The target is a TFIIB cyclin-like domain-containing protein from a Nitrosopumilales archaeon, possibly just one domain of it. Its binding site spans several helices and neighbouring loops, and the binder is a 119-residue nanobody.

Target sequence: MVIELDIRIPTVDPIKCIARIANQINLNQKIKQKAIKIMNAAIKSALSAGKSPMGLAASTLYLSCLINGCNNMGQTVFAQTAGVTEVTIRNICKNLRNHLDLS

Starting nanobody: QVQLVESGGGLVQAGGSLRLSCAASGSISGADRIGWYRQAPGKQRELVAAIIRFYDTVYADSVKGRFTISRDNAKNTVYLQMNSLKPGDTAVYYCNLFQEPGGEVYNYWGQGTQVTVSS

Folding the sequences together gives this model.
């Protein structure tokens, strides 16, 4: 008898996480598209490994908002919506800075 | 309350240069975002250049290699050096300061300075 203990931890798609967070706080398409661009660059550069998909999504949306000049969209909003800490967002942003050129 | 006052705008021939300044009434050293945005008539405000604290300096594709953002924290001033100006750079240029001390958001915009680039 083999008890199946292969409880697959679902591979959460970080792009879907971006959509979930952005829809919850009603971010426009320009913000979502820029965040997706940043996320794709991070995945391509292997910077997503070992990081929470919700943390990555929150951080890419936060960066997108900063870049596009959003009002009233600080770290707290993204942290609360994604269920992560502001420290997680800042650490991910610093990691992306060191390895990506996002214009 | 922080006030931002832009200066250095004006009329310039295509190919010319301008240097914009933004003087802040308070410290800019802790800014989470500080930079320049522009708005041409009938268009949405768009990024020109910004320094983002926990990331890096970003530029719009249309100005890369021509514009340089810099800052002097001791003078609470941010600058935009604009070289090789094109008629498409014509816009009102706004200085922006965004801060999140203690998680509370403070977002300040200047009144803008007009830049007009003639053929």
């Amino acid at each position: 008898m083999v008890i199946e203990l292969d409880i697959r931890i679902p591979t959460v798609d970080p792009i879907k996480c971006i959509a979930r967070i952005a829809n919850q706080i009603n971010l426009n398409q320009k913000i979502k598209q820029k965040a997706i661009k940043i996320m794709n660059a991070a995945i391509k550069s292997a910077l997503s490994a070992g990081k929470s998909p919700m943390g990555l999504a929150a951080s890419t949306l936060y960066l997108s908002c900063l870049i596009n000049g959003c009002n009233n969209m600080g770290q707290t909003v993204f942290a609360q919506t994604a269920g992560v800490t502001e420290v997680t967002i800042r650490n991910i942003c610093k990691n992306l800075r060191n390895h990506l050129d996002l214009s | 309350q922080v006030q931002l006052v832009e200066s250095g705008g004006g009329l310039v021939q295509a190919g010319g240069s301008l240097r914009l300044s933004c003087a802040a009434s308070g410290s800019i050293s802790g800014a989470d975002r500080i930079g320049w945005y522009r708005q041409a008539p009938g268009k949405q405000r768009e990024l020109v250049a910004a320094i983002i604290r926990f990331y890096d300096t970003v530029y719009a594709d249309s100005v890369k290699g021509r514009f340089t953002i810099s800052r002097d924290n001791a003078k609470n001033t941010v600058y935009l050096q604009m070289n090789s100006l094109k008629p498409g750079d014509t816009a009102v240029y706004y200085c922006n300061l965004f801060q999140e001390p203690g998680g509370e958001v403070y977002n300040y915009w200047g009144q803008g300075t007009q830049v007009t680039v003639s053929s």

On the target, the helices present hydrophobic L66 and I67, aromatic Y62, polar Q75 and basic R90, K94 and R97. The loops contribute G69, C70, N71, M73 and G74, plus L102 and S103 at the chain's end. Both chains are numbered sequentially, with no antibody scheme.

All structures and binding effects described here are computed, not measured. Mutations are always in the nanobody, and each mutant is compared with the baseline, the best design up to that point.

What does I52M+V105Q do in CDR2 and CDR3?

Result: It is predicted to be highly damaging. In the baseline, I52 lies against the target's L66 and I67, and V105 against its N72. Both compact, branched side chains become longer and more flexible, which may spoil their fit. The mutant has no reliable pose, and either mutation could be responsible.

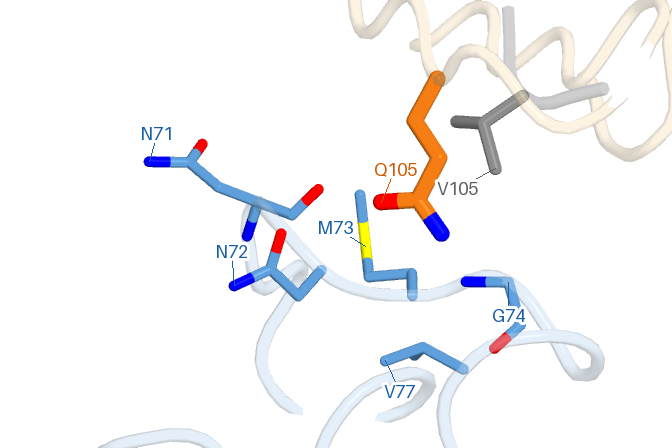
V105Q beside target N71, N72 and M73, with the old side chain gray, the new one orange and the target blue. The close-ups each come from a single predicted structure, whose polar contacts are dashed; only those that persist from model to model count as bonds in the text.

How does I52V+R53Y, in CDR2, fare?

Result: It is predicted to be advantageous and becomes the baseline. The smaller V52 keeps target L66 but gives up I67. R53 had no stable partner, whereas Y53 makes a backbone hydrogen bond with target R97. The pose shifts: binder D32 gains a salt bridge to R90 and F54 reaches Y62, though F54 loses its backbone bond to K94. Removing a positive charge near a basic surface may help, but neither mutation is tested alone.

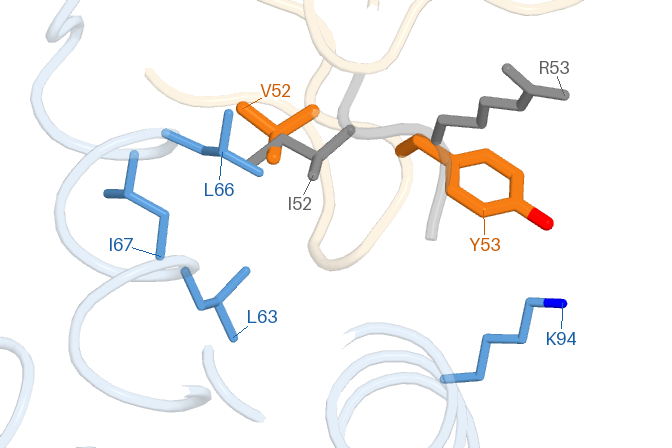
I52V+R53Y with target L63, L66, I67 and K94.

What happens with D32I+F54I, in CDR1 and CDR2?

Result: The mutant is expected to be a much weaker binder, and no dependable complex emerges. D32 paired with the target's R90, while the F54 ring rested against its Y62, R90, C93 and K94. Isoleucine supplies neither the charge nor the broad, flat face, so both losses could matter.

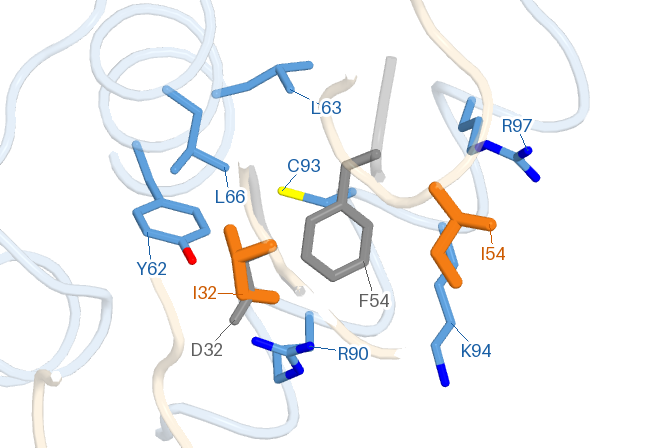
D32I+F54I overlaid on the baseline pose, near target Y62, R90, C93 and K94.

How does Y53W+N107F, in CDR2 and CDR3, compare?

Result: It is predicted to destabilize the complex severely. Y53 bonded to target R97 through its backbone, and N107 hydrogen-bonded to the backbone of target N71. Phenylalanine cannot make that side-chain bond, and tryptophan adds bulk. With the pose uncertain, these remain only possible causes.

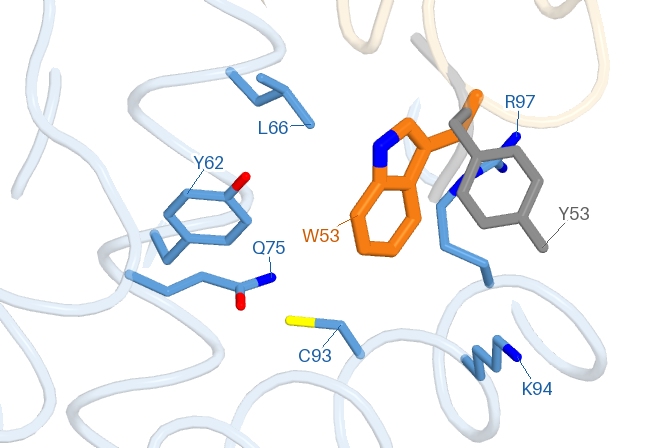
Y53W with target C93, K94 and R97.

What is the effect of D32E in CDR1?

Result: It is predicted to be damaging. Glutamate preserves the salt bridge to target R90 and also touches L66. Elsewhere, binder V52 gains I67, but Y37 and Y55 lose hydrogen bonds to the backbone of G69 and L102, and Y98's precursor F98 leaves N71. The extra methylene may keep the charge paired at the cost of the surrounding fit.

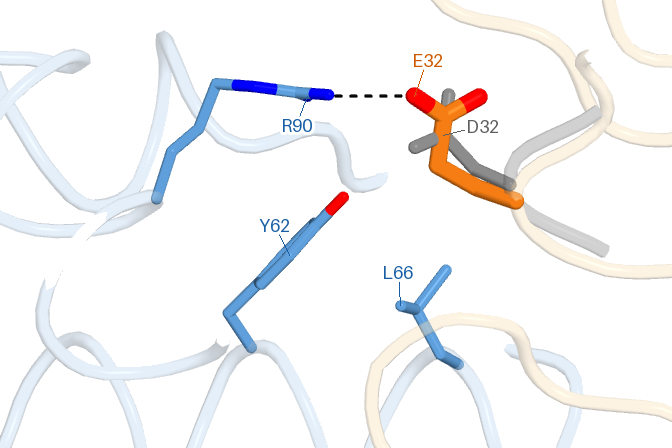
D32E with target Y62, L66 and R90.

What about D32E+E100H, in CDR1 and CDR3?

Result: A far weaker binder is expected, with no trustworthy pose. Besides the D32 salt bridge to target R90, the baseline has E100 hydrogen-bonded to target Y62 and the Q75 backbone. The predicted loss exceeds that of D32E alone, suggesting that histidine is a poor substitute for the carboxylate here.

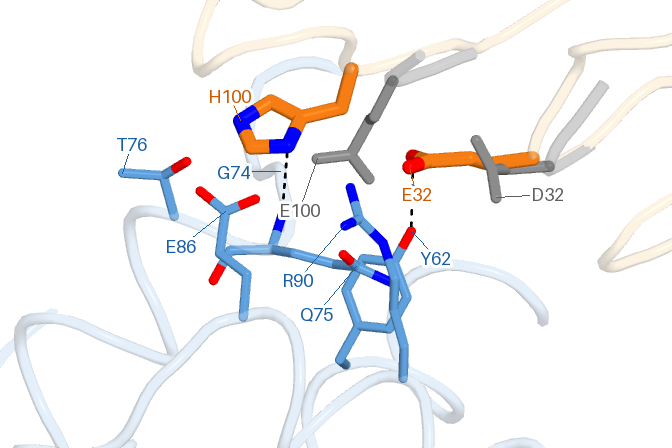
D32E+E100H with target Y62, G74, Q75 and R90.

How does R33E+V52Q, in CDR1 and CDR2, turn out?

Result: It is predicted to be very damaging, and the binder cannot be placed with confidence. R33 hydrogen-bonded to the backbone of target L66 and C70, and glutamate cannot replace arginine as a donor to carbonyls. Glutamine, meanwhile, puts a polar group where V52 met hydrophobic L66. Either change could explain the outcome.

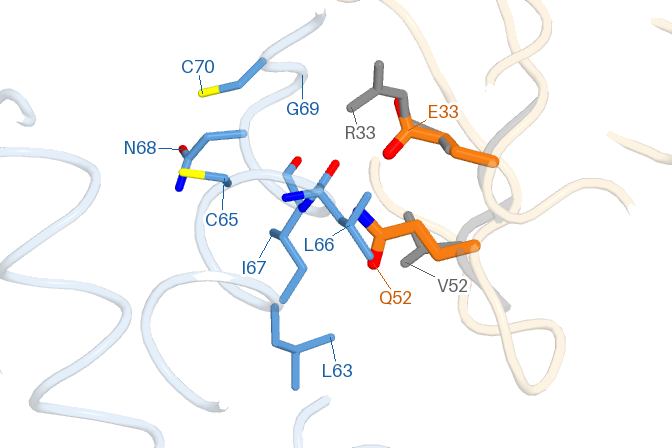
R33E+V52Q overlaid on the baseline pose, near target L66, I67, G69 and C70.

What does F98Y do in CDR3?

Result: It is predicted to be tolerated, with essentially no change, so the baseline stays. The ring still lies against target L66 and N71, and the new hydroxyl bonds to the M73 backbone. Binder E100 also gains a bond to Q75. These additions may only repay the cost of taking polar groups out of water.

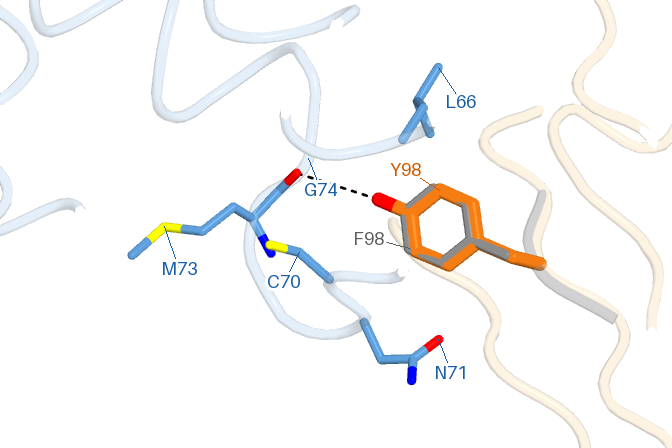
F98Y with target L66, N71 and M73.

How does G103S+N107D, in CDR3, fare?

Result: It is predicted to destabilize the complex. G103 made a backbone hydrogen bond with target T76, but serine only brushes T76 and E86. Aspartate lacks the amide donor of N107 and loses the bond to target N71. New backbone bonds from binder E100 and G102 apparently do not compensate, and the two mutations cannot be separated.

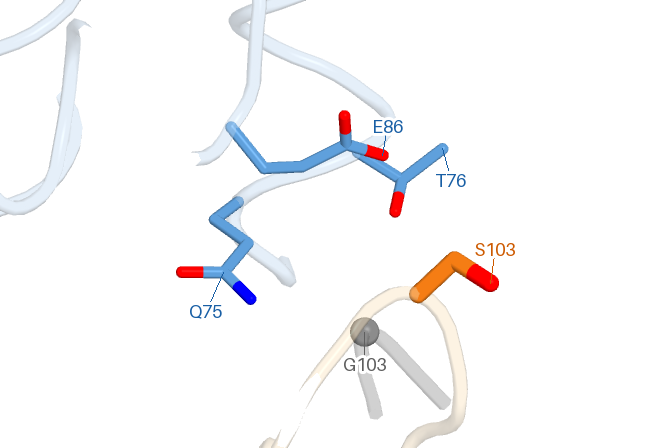
G103S with target Q75, T76 and E86.

What follows from D56G in CDR2?

Result: The mutant is expected to be a stronger binder and becomes the baseline. D56 only grazed target S103, and glycine has no lasting contact, so the contacts do not explain the gain. Glycine may ease the loop's turn, or remove an acid from near the target's negatively charged C-terminus.

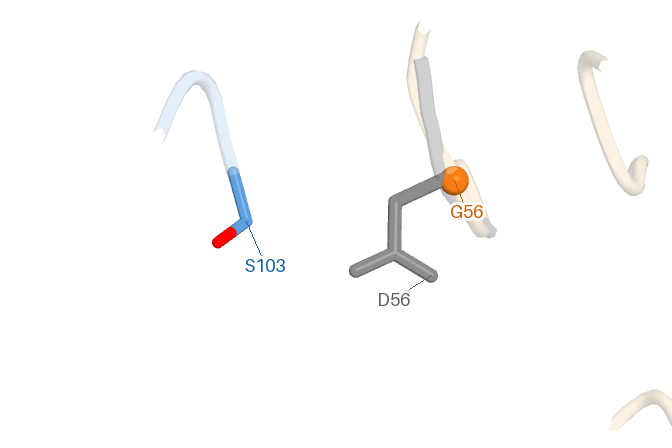
D56G with target S103.

What happens with V52R+F54I, in CDR2?

Result: It is predicted to destabilize the complex greatly, leaving no credible pose. A long, charged arginine replaces the small valine against target L66, and the ring that spanned target Y62, R90, C93 and K94 is gone. Both mutants containing F54I fare badly, though each carries another mutation.

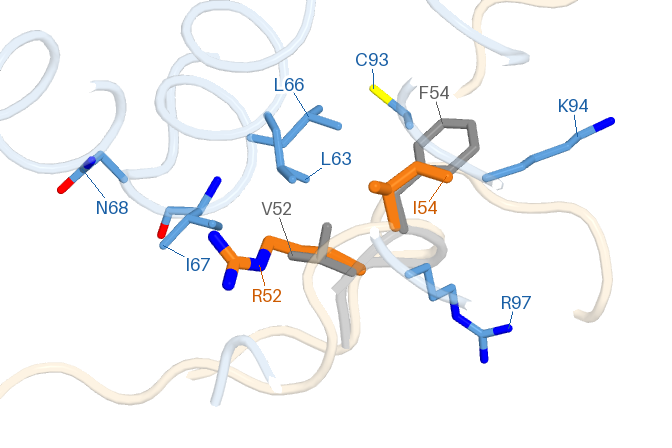
V52R+F54I overlaid on the baseline pose, near target L66, I67, C93 and K94.

What is the effect of N96D, at the base of CDR3?

Result: A weaker binder is expected. Both asparagine and aspartate make only glancing contact with target N71, but binder N107 loses its hydrogen bond to that residue's backbone. The added charge may disturb the polar arrangement around N71.

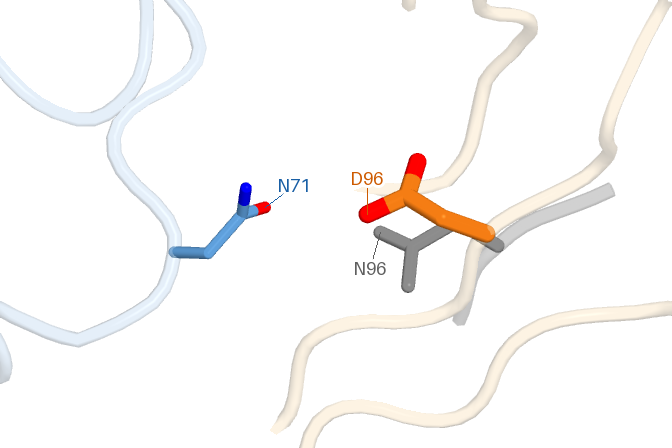
N96D with target N71.

How does D32F+Y55F, in CDR1 and CDR2, compare?

Result: It is predicted to be damaging. F32 gives up the salt bridge and only skims target Y62, Q75 and R90. F55 still lies against target I67 and L102, but loses S103 and, lacking a hydroxyl, the bond to the L102 backbone. Each mutation removes a polar interaction, and both may contribute.

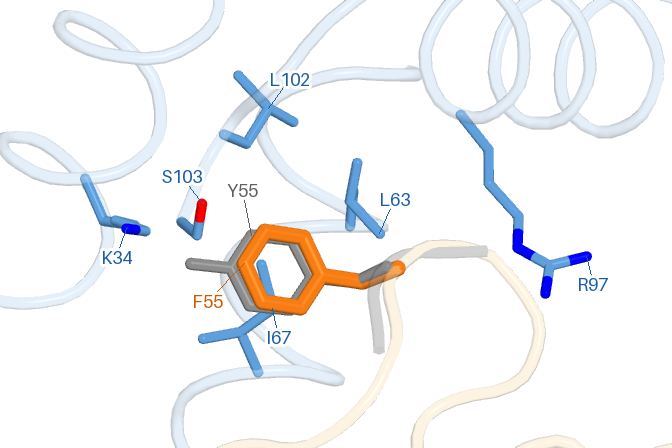
Y55F with target I67, L102 and S103.

What about F54V+Y55Q, in CDR2?

Result: This mutant is expected to bind far more weakly, and its pose is unresolved. F54 covered the target's patch around C93 and K94, while Y55 covered its I67, L102 and S103. Replacing both rings with smaller side chains probably strips away too much contact surface.

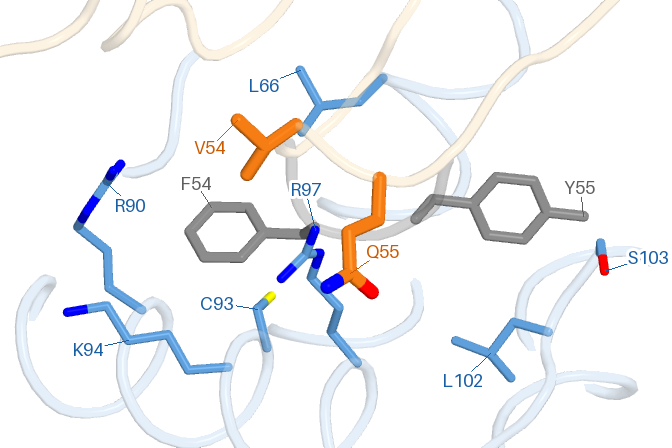
F54V+Y55Q overlaid on the baseline pose, near target C93, K94, L102 and S103.

What does F98Y+E100D do in CDR3?

Result: It is predicted to stabilize the complex and becomes the baseline. Y98 again bonds to the target's M73 backbone. D100 retains the glutamate's contacts with target Y62, G74 and Q75, while adding further hydrogen bonds to Q75 and one from its backbone to R90. The shorter acid may draw the loop closer. Since F98Y alone was neutral on an earlier baseline, the gain probably comes from E100D or the combination.

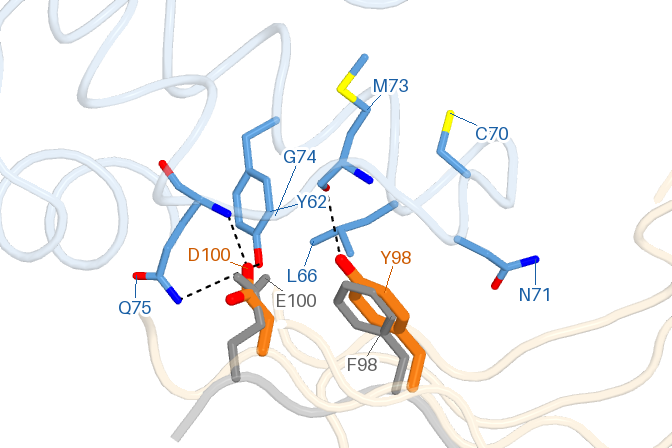
F98Y+E100D with target Y62, L66, M73, G74 and Q75.

How does F54M+G103N, in CDR2 and CDR3, turn out?

Result: It is predicted to be highly damaging. Methionine keeps only target C93 among the ring's partners, and binder Y53 loses contacts with R97. N103 loses the backbone bond to target T76, although binder G102 picks one up. The shrunken contact at position 54 is a plausible cause, but G103N may share the blame.

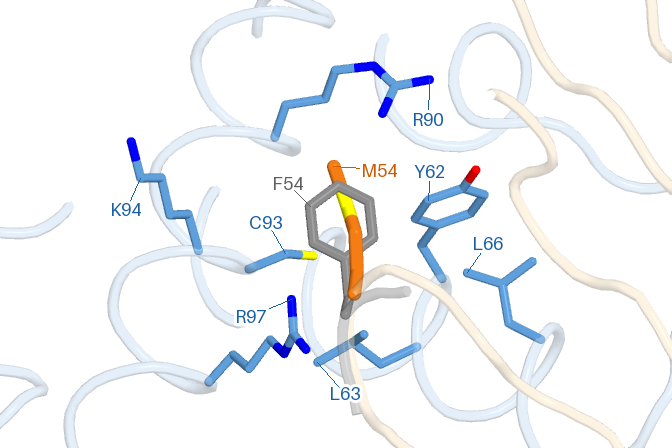
F54M with target Y62, R90, C93 and K94.

What follows from F54Y in CDR2?

Result: It is predicted to be tolerated, about level with the baseline, and is not carried forward. Tyrosine keeps target Y62, C93 and K94 but not R90, and binder Y53 again loses contacts with R97. This suggests that the aromatic ring matters more than those particular contacts.

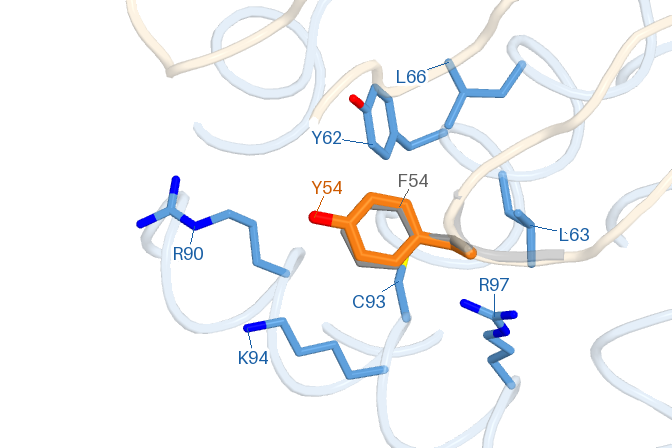
F54Y with target Y62, R90, C93 and K94.

What is the effect of D100Y in CDR3?

Result: It is predicted to destabilize the complex. Tyrosine touches target Q75 and forms a hydrogen bond with E86, but abandons the aspartate's bonds to Y62, Q75 and R90. Binder F54 also loses Y62, while D32 gains a bond to it. The large ring seems unable to reproduce the small acid's close network.

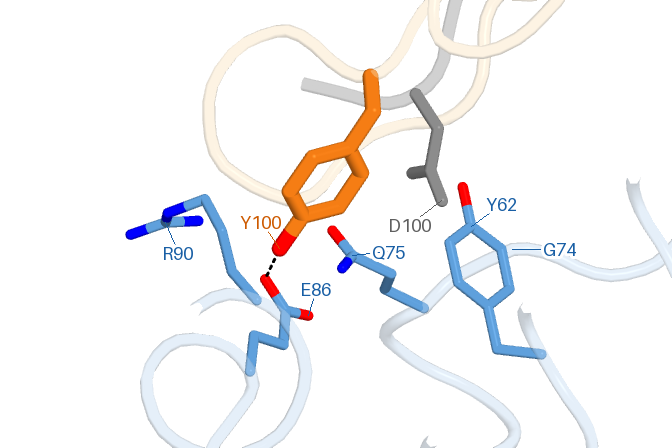
D100Y with target Y62, Q75, E86 and R90.

How does Y55K+Y98W, in CDR2 and CDR3, fare?

Result: It is expected to be a weaker binder. Lysine keeps target I67, L102 and S103 but brings its positive charge near target K34. Tryptophan extends to target Y62 and G74, trading the M73 backbone bond for one to N71. Binder D32 loses its R90 salt bridge, and F54 slides from Y62 and R90 toward L63 and L66. Repulsion, bulk or both may be responsible.

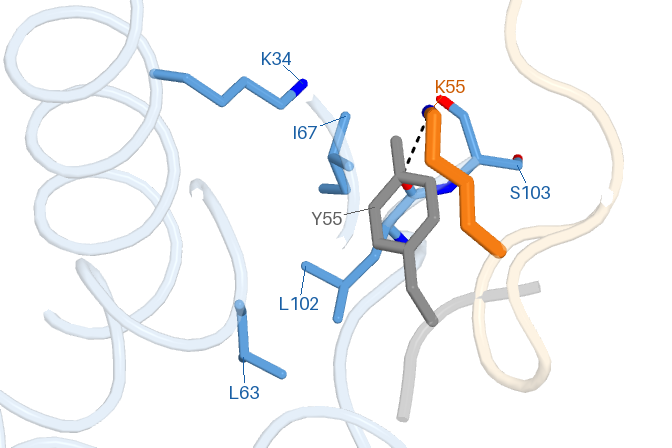
Y55K with target K34, I67, L102 and S103.

The best design overall carries I52V+R53Y+D56G+F98Y+E100D. It is predicted to be a much stronger binder than the starting nanobody, with a confidently modelled interface.

Final nanobody: QVQLVESGGGLVQAGGSLRLSCAASGSISGADRIGWYRQAPGKQRELVAAIVYFYGTVYADSVKGRFTISRDNAKNTVYLQMNSLKPGDTAVYYCNLYQDPGGEVYNYWGQGTQVTVSS

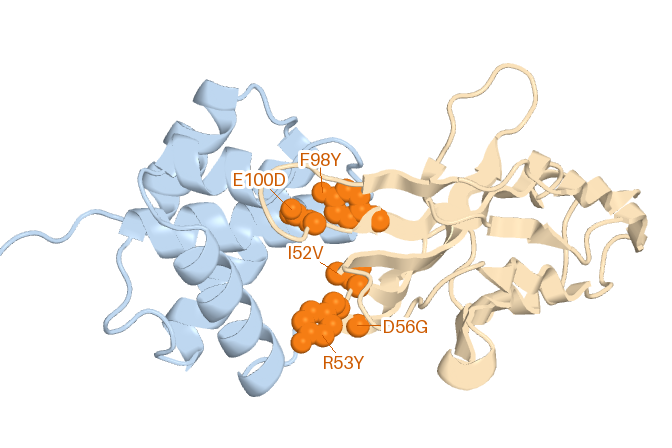
The final complex, with the target pale blue, the binder pale orange and side chains that differ from the start as orange spheres.

For this target, the predictions favor a binder with an aromatic ring at 54 against the target's Y62, C93 and K94. They also favor short acids, with D32 pairing with target R90 and D100 bonding to target Y62 and Q75. Glycine is preferred to aspartate at 56, and either phenylalanine or tyrosine suits 98.

Other preferences rest on paired mutations and are less certain: a small hydrophobic residue at 52 against target L66, tyrosine at 53 by target R97, and tyrosine at 55 against target I67 and L102. The same goes for R33, G103 and N107, which supply hydrogen bonds along the target from L66 to T76.

The predictions argue against lengthening the acid at 32, placing a bulky ring at 100 or adding an acid at 96. More tentatively, they discourage nonaromatic residues at 54, long or polar ones at 52, and a positive charge at 55 near the target's K34.